# Antibody substitutions against a Flammeovirga FeS cluster biogenesis domain-containing protein

The surface covered on this Flammeovirga FeS cluster biogenesis domain-containing protein combined strands bearing hydrophobic and charged side chains with loops rich in acidic residues. The binder was an antibody Fv, with heavy (HC) and light (LC) chains numbered sequentially along each. None of these designs was made or assayed; all structures and binding effects are predictions.

Target: MLDLKENILDKLAGLYSGKLFKVVDDFKYEVDAQTSITVDEMNNLRLEIIMDGCESGETMPLATKEVGSDMFEVCYNDREESLEGKVDLLNRMLSFKVESPRSGETQFVGCI

Starting antibody: VH: QITLKESGPTLVKPTQTLTLTCTVSGFSVKYYDIHWIRQPPGKALEWLGVIPVFHPITYNAAFMSRLTITKDNSKNQVVLTMNNMDPVDTATYYCARLPVLQSRFDYWGQGTLVTVSS VL: DIQMTQSPSSLSASVGDRVTITCKASQDVGKYLAWYQQKPGKAPKLLIYDATKRATGVPDRFSGSGYGTDFTFTISSLQPEDIATYFCQQYYSSPITFGQGTKLEIK

Initially, HC Y31 and F54 lay against the strands. LC K31 formed salt bridges with target D78 and E81, while LC Y49 and K53 engaged target E58. Each design was compared with the parent, meaning the best design up to that point.

## Design 1: HC H55->G

HC H55, in CDR-H2, only grazed target V24 and Y29. Replacing it with glycine was computed to be favorable, and this design became the parent. Glycine made the same faint contacts, so the benefit may have come from backbone freedom or the removal of bulk.

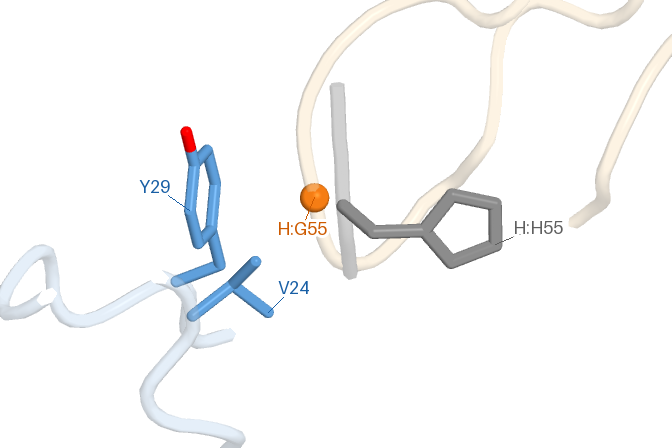
HC H55->G near target V24 and Y29, with the old residue gray, the new one orange and target residues blue. In every panel, a dashed line is a polar contact in that particular model; the text goes by what most predictions agree on, which may be fewer bonds.

## Design 2: HC G55->E

Glutamate replaced HC G55, at the fringe of target V24 and Y29. Computed binding went down, and glycine stayed. Glutamate did form a salt bridge with target K22, but this perhaps could not repay the cost of fitting a side chain here.

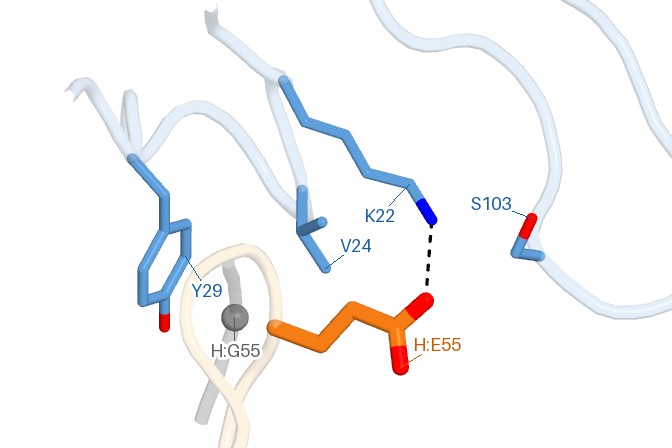
HC G55->E with target K22, V24, Y29 and S103.

## Design 3: HC G55->Y

The same glycine, scarcely reaching target V24 and Y29, became tyrosine. The modelled interface deteriorated, leaving the parent in place. Tyrosine rested against target K22 and V24 and hydrogen-bonded to target K22 and the S103 backbone. Added contacts again failed to help, suggesting that the loop preferred glycine's smallness or flexibility.

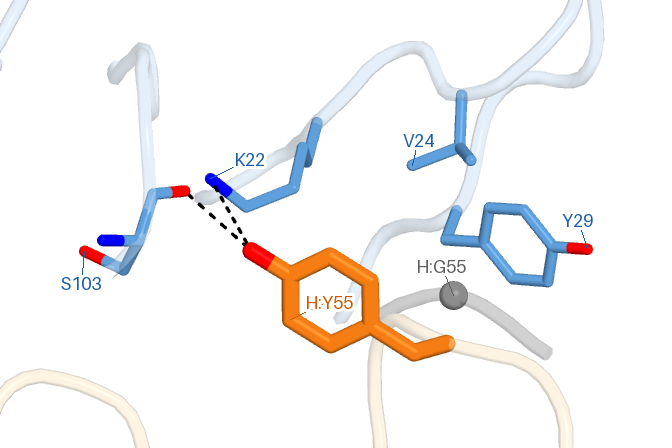
HC G55->Y with target K22, V24, Y29 and S103.

## Design 4: HC F54->L

Leucine replaced HC F54, whose ring in CDR-H2 lay against target L20, K22, Y29, E30 and V31. By the model, this design was more likely to bind, and it became the parent. Leucine kept these contacts except K22, while HC V53 gained target V31 and HC P56 gained target Y29. A smaller hydrophobic residue probably let its neighbors settle onto the strands.

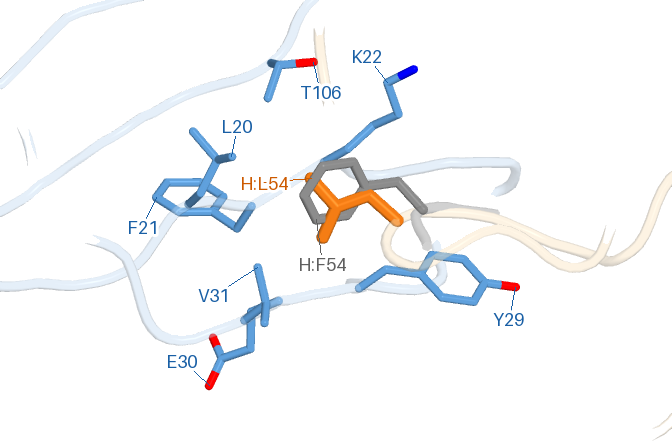
HC F54->L among target L20, K22, Y29, E30 and V31.

## Design 5: HC L101->F

In CDR-H3, HC L101 contacted target L20 and T106. Phenylalanine left computed binding about level and was not kept. Its ring additionally reached target I49 and V98, so there seemed to be room for a larger hydrophobic group but little reward.

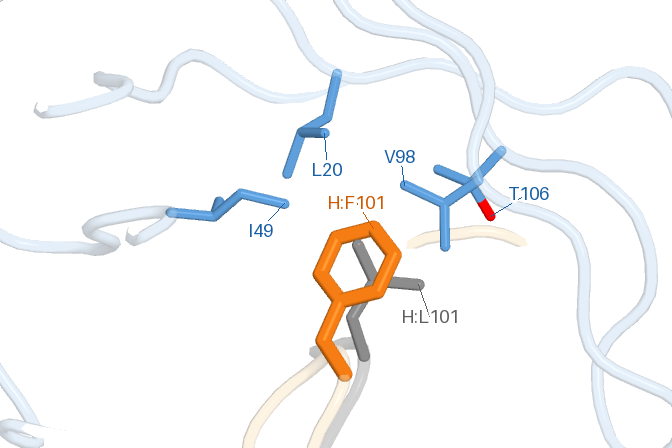
HC L101->F with target L20, I49, V98 and T106.

## Design 6: HC L98->Q

HC L98, at the start of CDR-H3, had no consistent contact with the target. With glutamine there, the modelled interface improved, and the substitution was carried forward. Glutamine merely brushed target R102, which hardly explains the gain. A polar amide may have suited the loop's surroundings better.

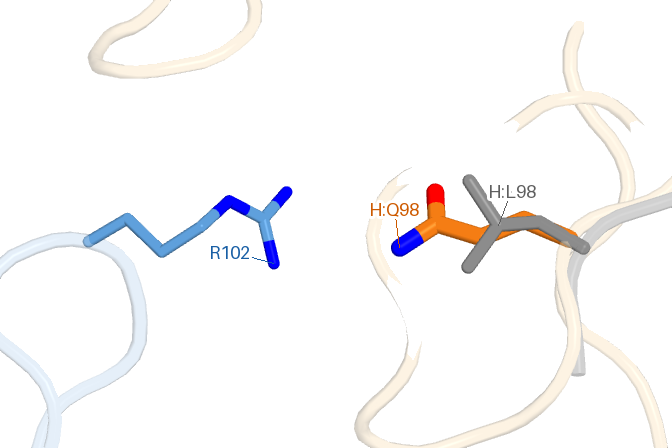
HC L98->Q near target R102.

## Design 7: HC S103->Q

HC S103, in CDR-H3, touched and hydrogen-bonded to target R102. Glutamine was computed to be roughly neutral, so serine remained. The amide preserved both interactions, although LC Y32 lost its contact with that arginine. Either polar side chain apparently served as a partner.

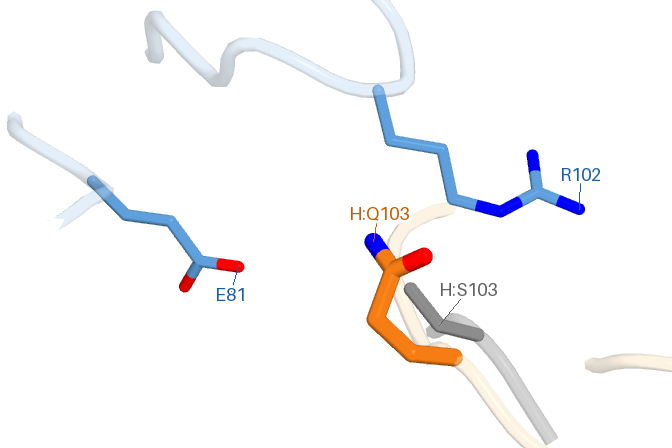
HC S103->Q with target E81 and R102.

## Design 8: HC V100->M

Methionine replaced HC V100, a CDR-H3 residue resting on target M51. The substitution was computed to be unfavorable and was dropped. Methionine still met target M51, but LC Y32 lost target P101 and LC K53 lost its salt bridge to target E58. The longer side chain may have disturbed the wider fit.

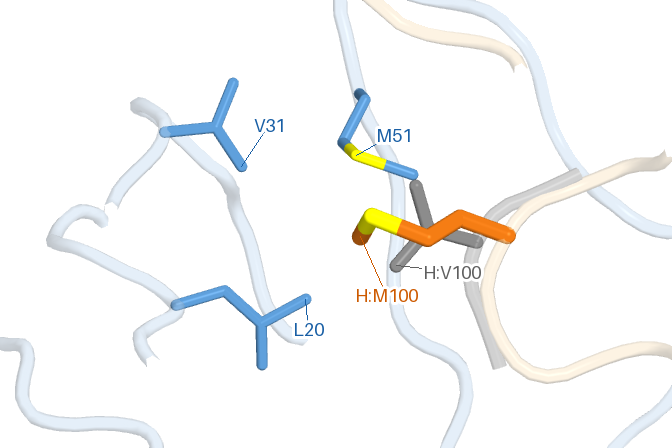
HC V100->M with target L20, V31 and M51.

## Design 9: HC L54->R

In the parent, HC L54 sat among target L20, K22, Y29, E30 and V31. With arginine, computed binding went down sharply, and leucine was retained. Arginine touched only target Y29, and the antibody shifted, taking HC V53 and P56 off their strand contacts. A long, charged side chain probably could not occupy leucine's partly hydrophobic site.

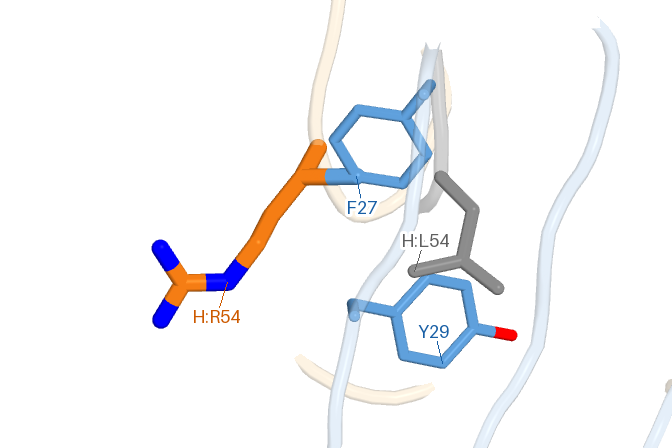
HC L54->R with target F27 and Y29, the old binder superimposed on the new pose.

## Design 10: HC V53->K

HC V53, in CDR-H2, leaned on target V31. Lysine made the design less likely to bind, by the model, and was not adopted. It contacted target M51 instead, while losses elsewhere included HC L101's contact with target L20 and LC Y49's hydrogen bond to target E58. Its length or charge likely fitted poorly.

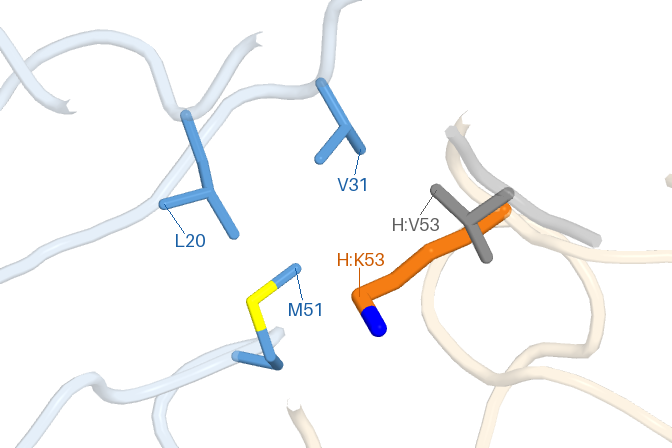
HC V53->K with target L20, V31 and M51.

## Design 11: LC Y49->Q

The framework residue LC Y49 lay against target E58 and hydrogen-bonded to it. Glutamine made little difference to computed binding, and the parent stood. The hydrogen bond survived without the packing, suggesting that the ring was dispensable.

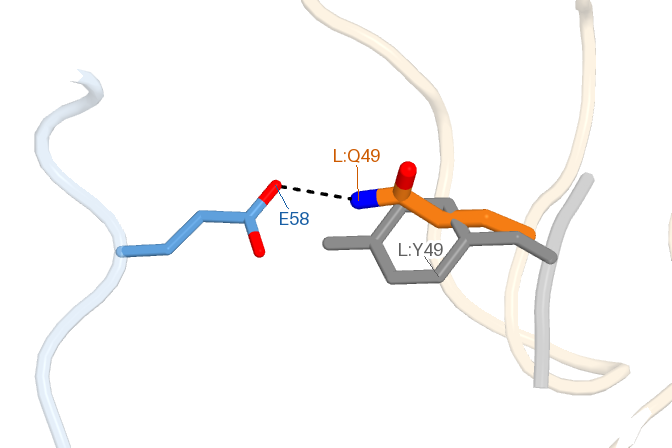
LC Y49->Q beside target E58.

## Design 12: HC V53->L

Leucine replaced HC V53, which contacted target V31. The modelled interface deteriorated, so valine stayed. Leucine reached both target V31 and M51, but HC L101 again lost target L20. Since lysine and leucine shared this loss, excess size seemed a likelier cause than charge alone.

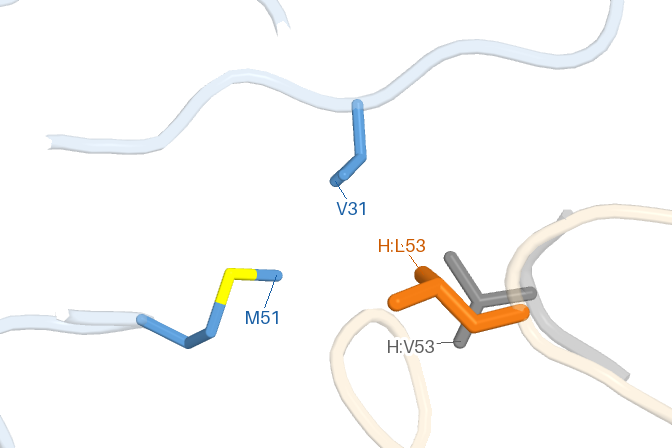
HC V53->L with target V31 and M51.

## Design 13: LC Y32->F

LC Y32, in CDR-L1, contacted target E80, P101 and R102 and hydrogen-bonded to target E81. Computed binding held about steady with phenylalanine, which was not carried forward. The ring touched all these residues, but the hydrogen bond disappeared, as did LC K53's salt bridge to target E58. Ring packing probably mattered more than the hydroxyl.

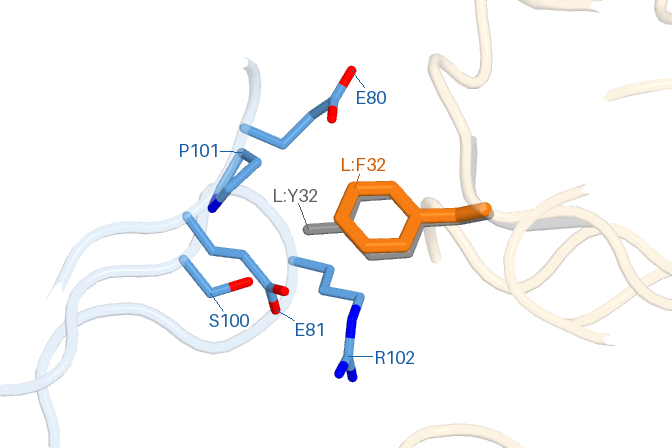
LC Y32->F with target E80, E81, P101 and R102.

## Design 14: HC L54->K

Lysine took the place of HC L54 amid target L20, K22, Y29, E30 and V31. This was computed to be strongly unfavorable, and the parent was kept. The antibody moved, leaving lysine against target F27 and Y29, and HC V53 and P56 lost their strand contacts. As with arginine, the site apparently resisted burying a positive charge, perhaps also because target K22 lay nearby.

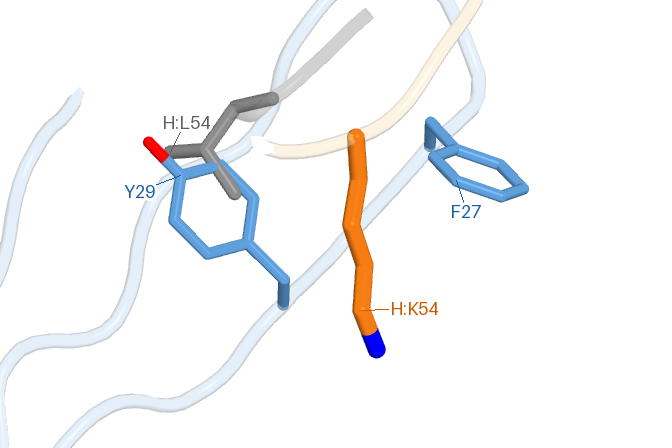
HC L54->K with target F27 and Y29, the old binder superimposed on the new pose.

## Design 15: HC Q102->N

HC Q102, in CDR-H3, made only glancing contact with target S56, E58 and R102. With asparagine the design was about as likely to bind, by the model, and glutamine remained. The shorter amide still skimmed target E58 and R102, consistent with a peripheral role.

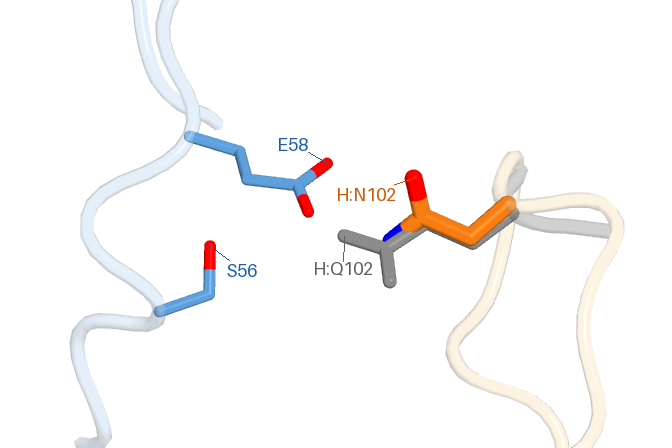
HC Q102->N near target S56 and E58.

## What the predictions favored

The best design carried HC F54->L/H55->G/L98Q. Its computed binding was far above that of the starting antibody, and its interface was predicted with confidence.

Final antibody: VH: QITLKESGPTLVKPTQTLTLTCTVSGFSVKYYDIHWIRQPPGKALEWLGVIPVLGPITYNAAFMSRLTITKDNSKNQVVLTMNNMDPVDTATYYCARQPVLQSRFDYWGQGTLVTVSS VL: DIQMTQSPSSLSASVGDRVTITCKASQDVGKYLAWYQQKPGKAPKLLIYDATKRATGVPDRFSGSGYGTDFTFTISSLQPEDIATYFCQQYYSSPITFGQGTKLEIK

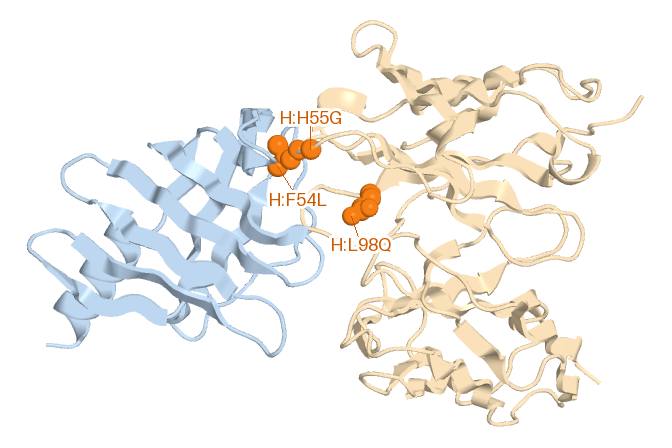
The final complex, with the target pale blue, the binder pale orange and side chains differing from the start as orange spheres.

Against the strands around target L20, Y29 and V31, the predictions favored a compact, hydrophobic CDR-H2: valine at HC 53, leucine at HC 54 and glycine at HC 55, with HC P56 packing alongside. In CDR-H3, they favored valine at HC 100 against target M51 and glutamine over leucine at HC 98, and accepted leucine or phenylalanine at HC 101.

At the loops, the modelled interface paired target R102 with a hydrogen-bonding residue at HC 103 and an aromatic ring at LC 32. Target E58 took a hydrogen-bond donor at LC 49 and positive charges from HC R104 and LC K53, while LC K31 met target D78 and E81, although these basic residues were never varied.

The predictions argued most strongly against positive charge at HC 54, and also against longer side chains at HC 53 or 100 and bulk at HC 55, even where these added contacts.